# Minibinder mutations against Ktr system potassium uptake protein A

The target was Ktr system potassium uptake protein A from Oceanospirillales.

Target sequence: MKRNRIAVIGLGRFGQALATEAQKNSIEVLAIDRNESLVNDIADQVSEAIIADCTNPKAISAIDWQQFSTVIVAIGSDIKNSMMAVILLQEAGVKNLWCKVQDRYHAALVSRMGVQKVISPEEEMGRRAGRHLRHPDMLQQMQLTENQYVAEIKIVNIVEQRSFMSTIKSQDLILLAIKLKKQTEFEMAREIPSRFYPGDKVLVMSKTREGFTWPTLLS

Starting binder: MRRRSASPLVVDRNGEPRNLPPDSEVVAVLSDDGEATIYLVRQLDTGETFRVRVGRNRSGRRIAAILS

A model of the two together, with the target as the first chain:
């Protein structure tokens, strides 16, 4: 088996979830937090767990960081402690460093420091929730590239083909695939039904995240 | 030469820290009260020392703490 060992520093909600999920996917995890209670809580769910303050240079030097393919700094809301840990890990020679950030300023700082991956979970989830409030019929949305957004949309009313295609065109969307209620899989949108019924689903693509306003127009 | 494991800082059955950073050694036992043992560890390349406390949590699992 390929050696894939990671270290997760900070065992708040995000760090704990990341560490346990990685372990479930056969990644060997060292979980680290200065809070003994948090370390004890995760100890039986990961490969190793230790108590250490990774804002302290002595604690950093006491750990062999070269054995990890990735080190994740998931320290909570204290940006200064997050930054200090990043600096010390970089000085210790960590090459693949991921950092959880609280806001855009924290993200900008760690990006300029050369962190390899920036994770903004609260912002991403907040934006996702906001989009859902505007488009309750949108079941999923994903960004494929800078200018390609795909959404899975559930049909909630009876919609004639003409009205559906007029909406697609007016919103500058591309119809990719259709899954009729009775089907188990999406099929390419080569043949469009004369009418859509509640429970049918469609995959549509837009050049912008904001391009998915049409679901409420079909109600 | 003593065996080095790939695992991060842990302690073996005899209470000795294992999987320390390369080129480090236990140079003293500073205390042992039956519940926890505190070791003094030296990094051979720098001469710097740090303390490691090894004790058991409520479930009986040995947990290492790097003391500041």
């Amino acid at each position: 088996m390929k050696r894939n060992r990671i270290a997760v520093i900070g065992l708040g909600r995000f760090g704990q979830a990341l560490a346990t999920e990685a372990q479930k996917n056969s990644i060997e995890v060292l979980a680290i937090d200065r809070n003994e209670s948090l370390v004890n809580d995760i100890a039986d769910q990961v490969s190793e767990a230790i108590i250490a303050d990774c804002t302290n240079p002595k604690a950093i030097s006491a750990i062999d960081w070269q054995q990890f393919s990735t080190v994740i700094v998931a320290i909570g809301s204290d940006i200064k402690n997050s930054m200090m840990a990043v600096i010390l890990l970089q000085e210790a020679g960590v090459k693949n460093l991921w950092c959880k950030v609280q806001d855009r300023y924290h993200a900008a700082l760690v990006s300029r420091m050369g962190v390899q991956k920036v994770i903004s979970p609260e912002e991403e989830m907040g934006r996702r929730a906001g989009r859902h409030l505007r488009h309750p019929d949108m079941l999923q949305q994903m960004q494929l590239t800078e200018n390609q957004y795909v959404a899975e949309i559930k049909i909630v009313n009876i919609v004639e083909q003409r009205s559906f295609m007029s909406t697609i065109k007016s919103q500058d969307l591309i119809l990719l695939a259709i899954k009729l209620k009775k089907q188990t899989e999406f099929e390419m949108a080569r043949e469009i039904p004369s009418r859509f019924y509640p429970g049918d689903k469609v995959l549509v693509m837009s050049k912008t995240r904001e391009g998915f306003t049409w679901p409420t127009l079909l109600s | 030469m003593r065996r080095r494991s790939a695992s991060p800082l842990v302690v073996d059955r005899n209470g000795e820290p294992r999987n320390l950073p390369p080129d480090s050694e236990v140079v003293a036992v500073l205390s042992d009260d039956g519940e926890a043992t505190i070791y003094l560890v030296r990094q051979l390349d720098t001469g710097e020392t740090f303390r490691v406390r090894v004790g058991r949590n409520r479930s009986g699992r040995r947990i290492a703490a790097i003391l500041s």

All structures and outcomes here were computed by a prediction model, not measured in an assay.

## Step 1: Binder positions 21 and 64

Phenylalanine went in place of Pro21, a loop residue resting against the target's Ala62 and Ile63, and serine in place of Ala64, whose backbone hydrogen-bonded to the target's Ile51. The pair gave a large predicted gain and became the reference.

Both positions kept their partners, but the binder shifted, and its Arg13 reached the target's Gln23, Val46 and Ser47. The aromatic ring may have suited the nonpolar patch better, though this step alone could not divide the credit.

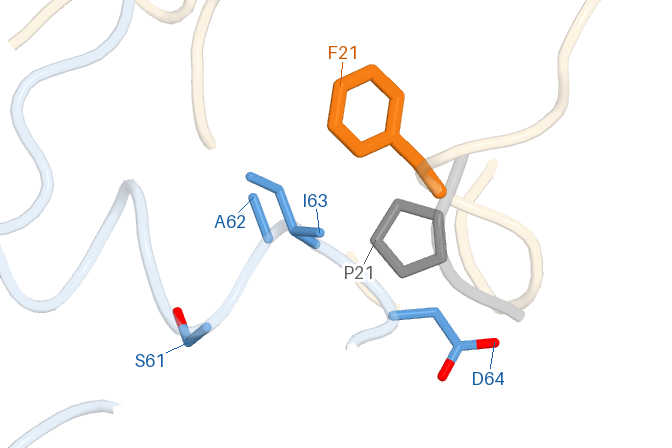
Phenylalanine in place of Pro21 beside target Ser61, Ala62, Ile63 and Asp64, with the old side chain gray, the new one orange and target residues blue. These views use one predicted model apiece and draw its polar contacts as dashes; the discussion ignores those that don't recur across predictions.

## Step 2: Binder position 22

Alanine was put in place of Pro22, which lay against the target's Asp64. This design was superior by the score and became the reference, carrying all three mutations forward.

Ala22 formed a backbone hydrogen bond with target Ala62, while binder Leu20 gained contacts with target Ile63, Gln67 and Phe68. Removing proline frees a backbone NH and loosens the chain, which probably let the loop settle.

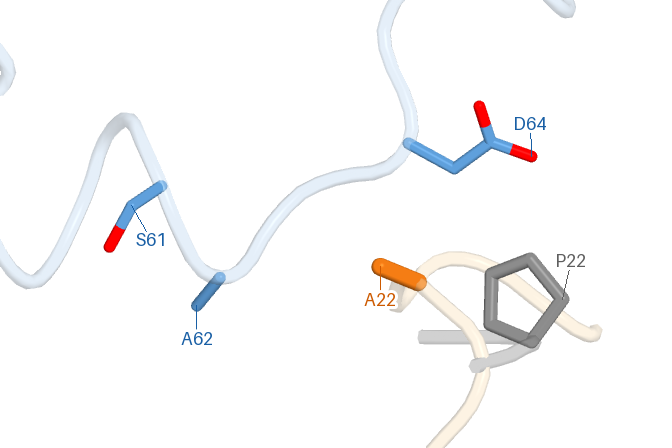
Alanine in place of Pro22, with target Ser61, Ala62 and Asp64.

## Step 3: Binder positions 63 and 64

Tryptophan in place of Ile63 came with methionine in place of Ser64. Both old residues met the target's Ile51, the first by side chain and the second by backbone. A large predicted loss followed.

Those contacts survived and Met64 added target Ile50, but binder Arg13 lost Gln23, Val46 and its backbone bond to Ser47. The added bulk of either residue may have displaced the binder.

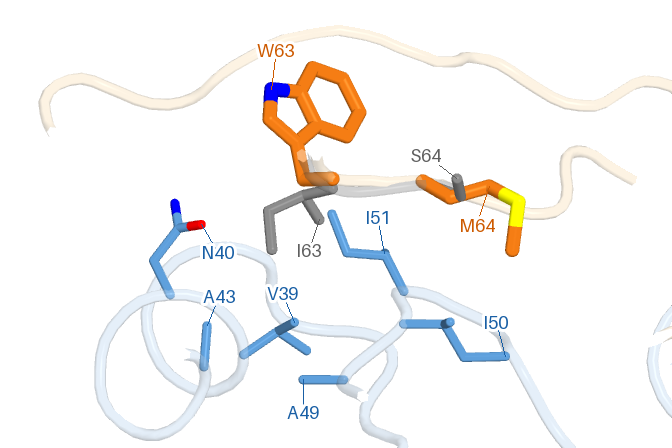
Tryptophan in place of Ile63 and methionine in place of Ser64, with target Val39, Asn40, Ala43, Ala49, Ile50 and Ile51.

## Step 4: Binder positions 10 and 43

Phenylalanine was tried in place of Val10, which touched the target's Ile50, and leucine in place of Gln43, which hydrogen-bonded to the backbone of target Ser61. The variant was far inferior by the score.

The model could not place this binder reliably, so there were no new contacts to interpret. Leucine cannot make glutamine's side-chain hydrogen bond, and phenylalanine needs more room than valine; either might have mattered.

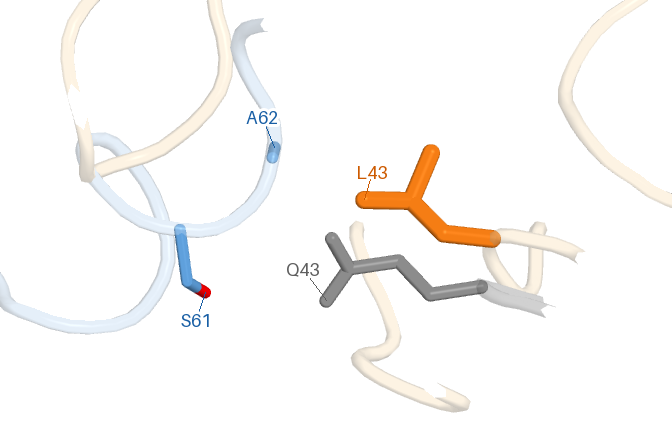
Leucine in place of Gln43 near target Ser61 and Ala62, with the variant laid onto the earlier design's pose.

## Step 5: Binder position 10

Leucine in place of Val10 changed only the residue facing target Ile50. It produced a large predicted loss.

Leu10 found no lasting partner, and binder Arg13 and Arg18 lost contacts too. Together with the phenylalanine variant, this suggested that the loop needed a compact side chain here.

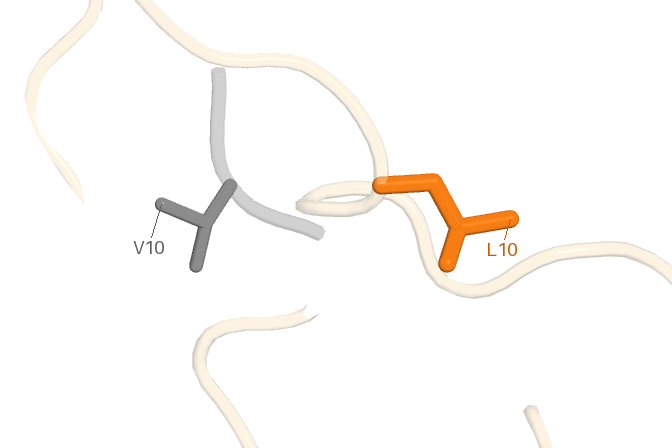
Leucine in place of Val10, with the old binder laid onto the new pose and no target residue near enough to draw.

## Step 6: Binder position 63

Valine went in place of the binder's Ile63, a strand residue lying against target Ile51. By the score, it was inferior to the reference.

Val63 kept Ile51 and added target Val39, yet binder Leu20 lost target Ile63 and Phe68. Isoleucine's extra carbon may have helped set the binder's angle on the surface.

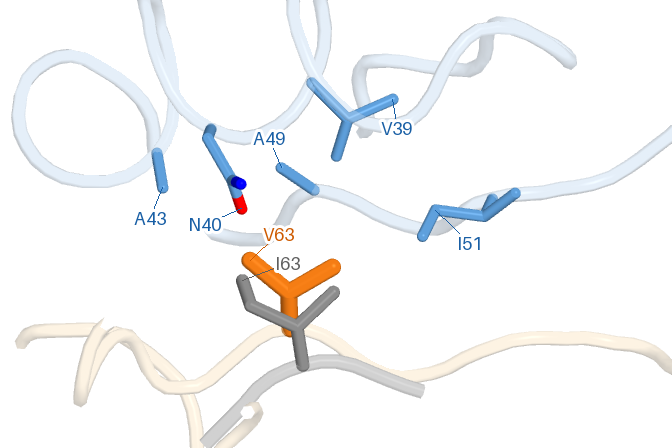
Valine in place of binder Ile63, with target Val39, Asn40, Ala43, Ala49 and Ile51.

## Step 7: Binder positions 21 and 59

Glutamine in place of Phe21, which covered target Ala62, was paired with aspartate in place of Ser59, which grazed target Asp44. The predicted loss was large.

Gln21 only brushed the patch, and Asp59 put a negative charge beside Asp44. Weaker nonpolar contact and charge repulsion were both plausible causes.

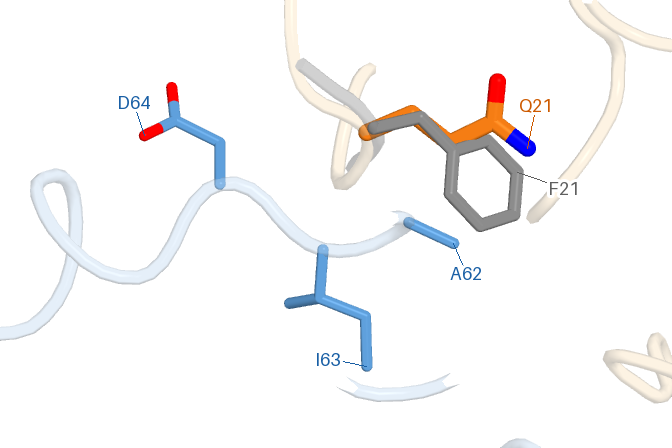
Glutamine in place of Phe21, with target Ala62, Ile63 and Asp64.

## Step 8: Binder positions 19 and 57

Arginine was put in place of Asn19, which skimmed target Gln67, and serine in place of Asn57, which rested on target Asn40. This combination was far inferior by the score.

Arg19 gained a salt bridge with target Asp64, but the shorter Ser57 hardly reached Asn40, and binder Arg13 lost most of its contacts. The new ion pair apparently did not compensate, though neither mutation could be blamed alone.

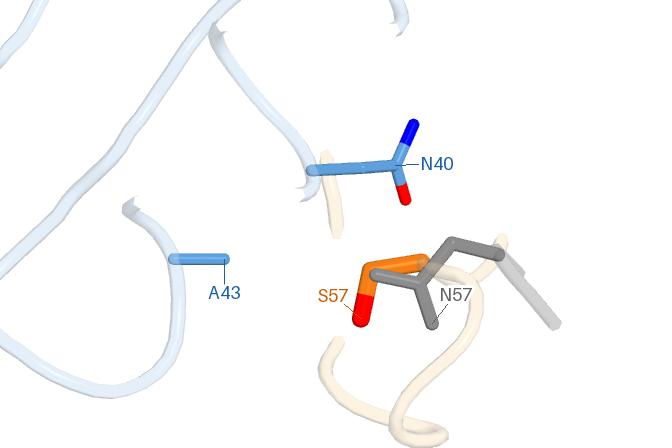
Serine in place of Asn57, with target Asn40 and Ala43.

## Step 9: Binder positions 22 and 57

Phenylalanine went in place of Ala22, backbone-bonded to target Ala62, and histidine in place of Asn57, the neighbor of target Asn40. The outcome was a predicted loss.

Phe22 spread over target Ala62, Ile63 and Asp64 but gave up the backbone bond. His57 hydrogen-bonded to Asn40, while binder Arg61 lost its salt bridge with target Asp44. The lost polar links may have outweighed the new contacts.

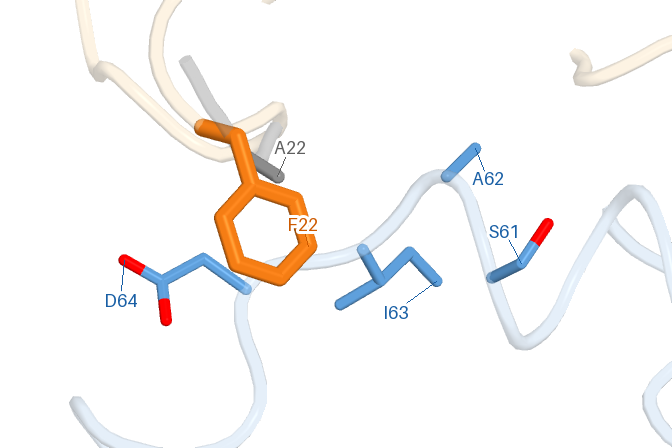
Phenylalanine in place of Ala22, with target Ser61, Ala62, Ile63 and Asp64.

## Step 10: Binder position 21

Methionine was tried in place of Phe21, again opposite target Ala62. It proved far inferior by the score.

Met21 still touched Ala62, but binder Leu20 lost target Ile63, as it had in the glutamine variant. Hydrophobicity alone seemed insufficient; the flat, rigid ring may have braced the loop.

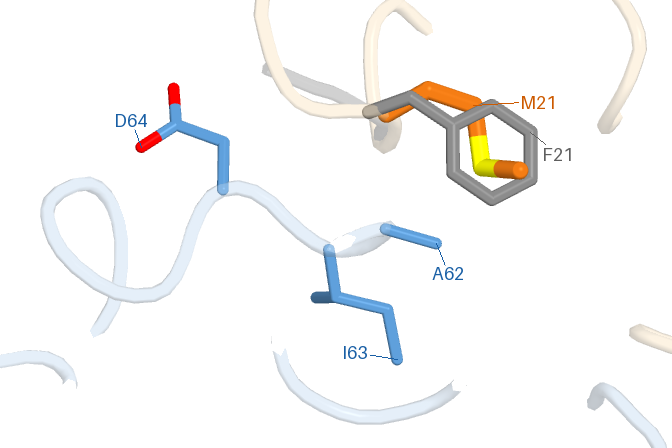
Methionine in place of Phe21, with target Ala62, Ile63 and Asp64.

## Step 11: Binder position 13

Leucine went in place of Arg13, which touched target Gln23, Val46 and Ser47 and shared a backbone bond with the last. A large predicted loss resulted.

Leu13 retained only a touch on Ser47, and binder Arg18 and Leu20 also lost contacts. Arginine's length and polar tip probably suited this partly polar spot better than a short, greasy branch.

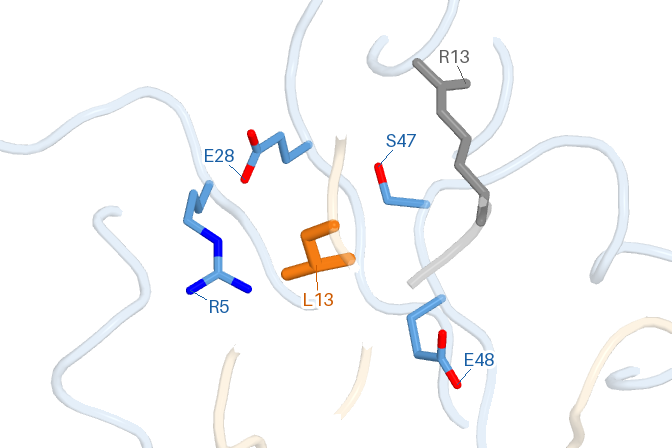
Leucine in place of Arg13 near target Arg5, Glu28, Ser47 and Glu48, with the old binder laid onto the new pose.

## Step 12: Binder position 20

Histidine was put in place of Leu20, which nestled among target Leu30, Ile50, Ile63 and Phe68 and made backbone bonds to Asp64 and Gln67. The design was far inferior by the score.

His20 kept Leu30 and the Asp64 bond and picked up Glu48, but left the other three hydrophobic residues. A polar ring was likely a poor match for that cluster.

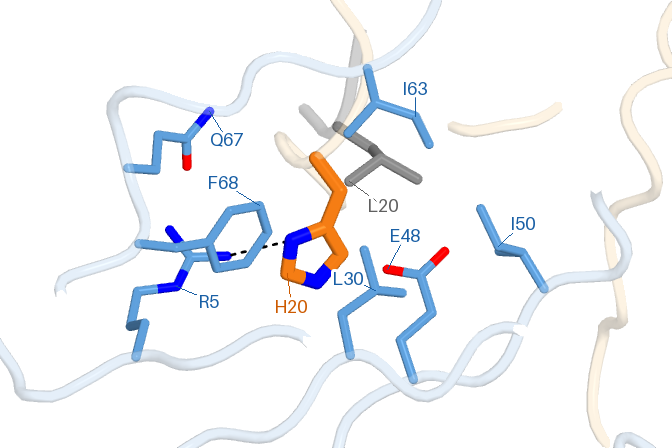
Histidine in place of Leu20, with target Arg5, Leu30, Glu48, Ile50, Ile63, Gln67 and Phe68.

## Step 13: Binder position 64

Alanine in place of Ser64 restored the starting residue at a position backbone-bonded to target Ile51. The prediction was essentially unchanged, and the reference kept serine.

The bond persisted, as expected for one needing no side chain. This pointed to Phe21 as the main source of the gain in step 1.

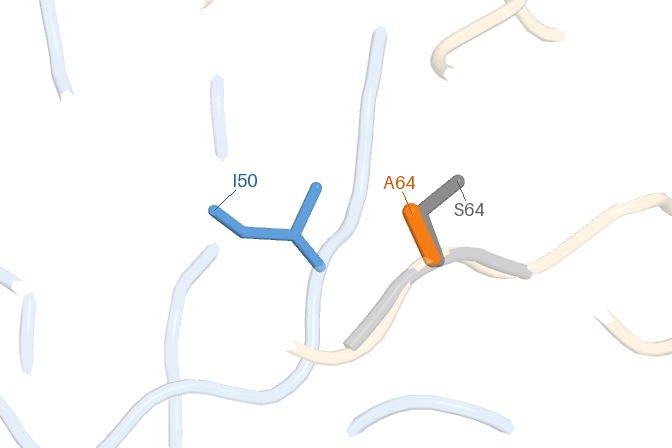
Alanine in place of Ser64, with target Ile50.

## Step 14: Binder positions 50 and 57

Valine went in place of Phe50, which leaned on target Ala62, and glutamine in place of Asn57, which met target Asn40. Together they caused a large predicted loss.

Both new residues made only marginal contact, and binder Arg13 again lost most of its hold. Valine may have been too short or glutamine poorly placed; their effects could not be separated.

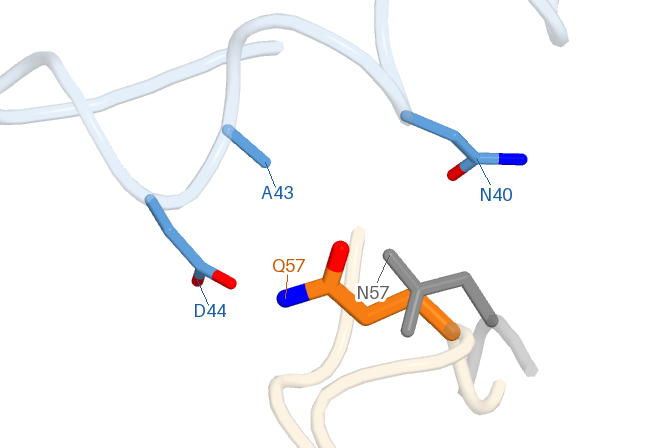
Glutamine in place of Asn57, with target Asn40, Ala43 and Asp44.

## Step 15: Binder position 48

Lysine was tried in place of the binder's Glu48, which had no consistent target partner. The score stayed about level, and the mutation was not kept.

Lys48 also stayed clear of the target, which probably explained why reversing the charge mattered so little. Binder Ala22 lost its backbone bond to target Ala62 without apparent cost, so that bond seemed dispensable on its own.

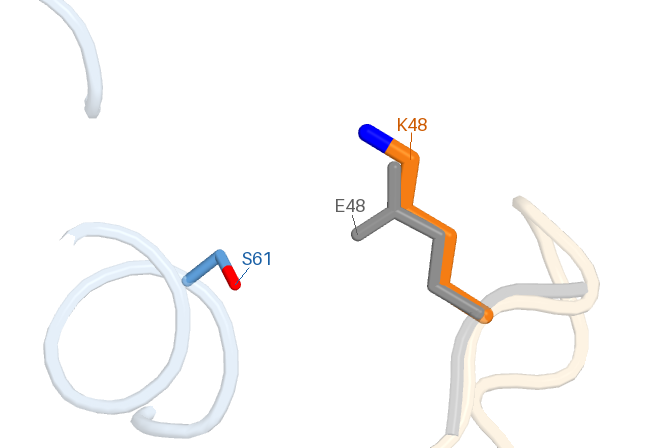
Lysine in place of binder Glu48, with target Ser61.

## Step 16: Binder position 64

Threonine went in place of Ser64, the backbone partner of target Ile51. No real predicted gain or loss emerged, and the reference stood.

Thr64 made the same bond. Alanine, serine and threonine thus appeared interchangeable, consistent with a position working through its main chain.

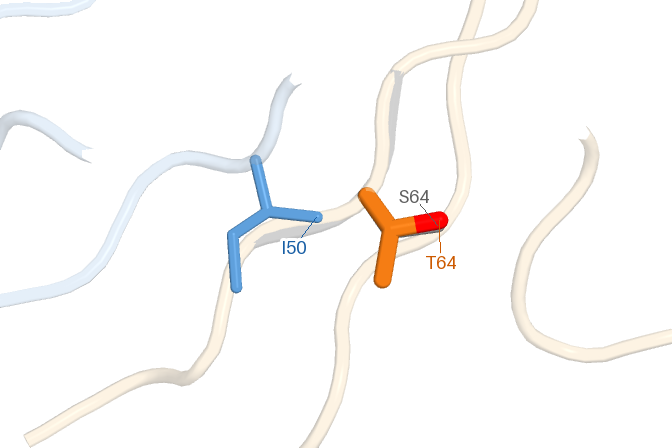
Threonine in place of Ser64, with target Ile50.

## What the target wants from a binder

The best design was the one from step 2, with phenylalanine in place of Pro21, alanine in place of Pro22 and serine in place of Ala64. It was far superior to the start by the score, and its interface was predicted with confidence.

Final binder: MRRRSASPLVVDRNGEPRNLFADSEVVAVLSDDGEATIYLVRQLDTGETFRVRVGRNRSGRRISAILS

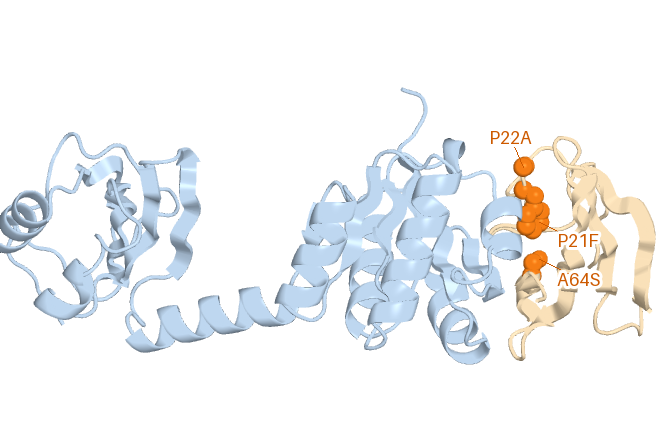
The final complex, with the target pale blue, the binder pale orange and side chains that differ from the start as orange spheres.

The predictions favored a binder that gripped with both a loop and a strand. In the loop, they favored leucine at 20 for the target's Leu30, Ile50, Ile63 and Phe68, an aromatic ring at 21 over target Ala62, and alanine over proline at 22. They also preferred compact valine at 10 and long, polar arginine at 13, whose contacts faded in many losing variants.

In the strand, binder residues 64 and 66 paired through their backbones with target Ile51. Isoleucine was favored over valine at 63, and any of the three small residues tried served at 64. The binder's Gln43, Phe50 and Asn57 were changed only in losing pairs, so the case for keeping them was weaker. Its Arg18, Arg53 and Arg61 formed modelled salt bridges with acidic target residues but were never mutated.

The predictions disfavored a larger residue at binder position 10, leucine at 13, a polar ring at 20 and a flexible chain at 21. Less certainly, they argued against bulk at 63 and 64 together and against an acid near target Asp44. A new local contact seldom paid off when the loop lost its grip elsewhere.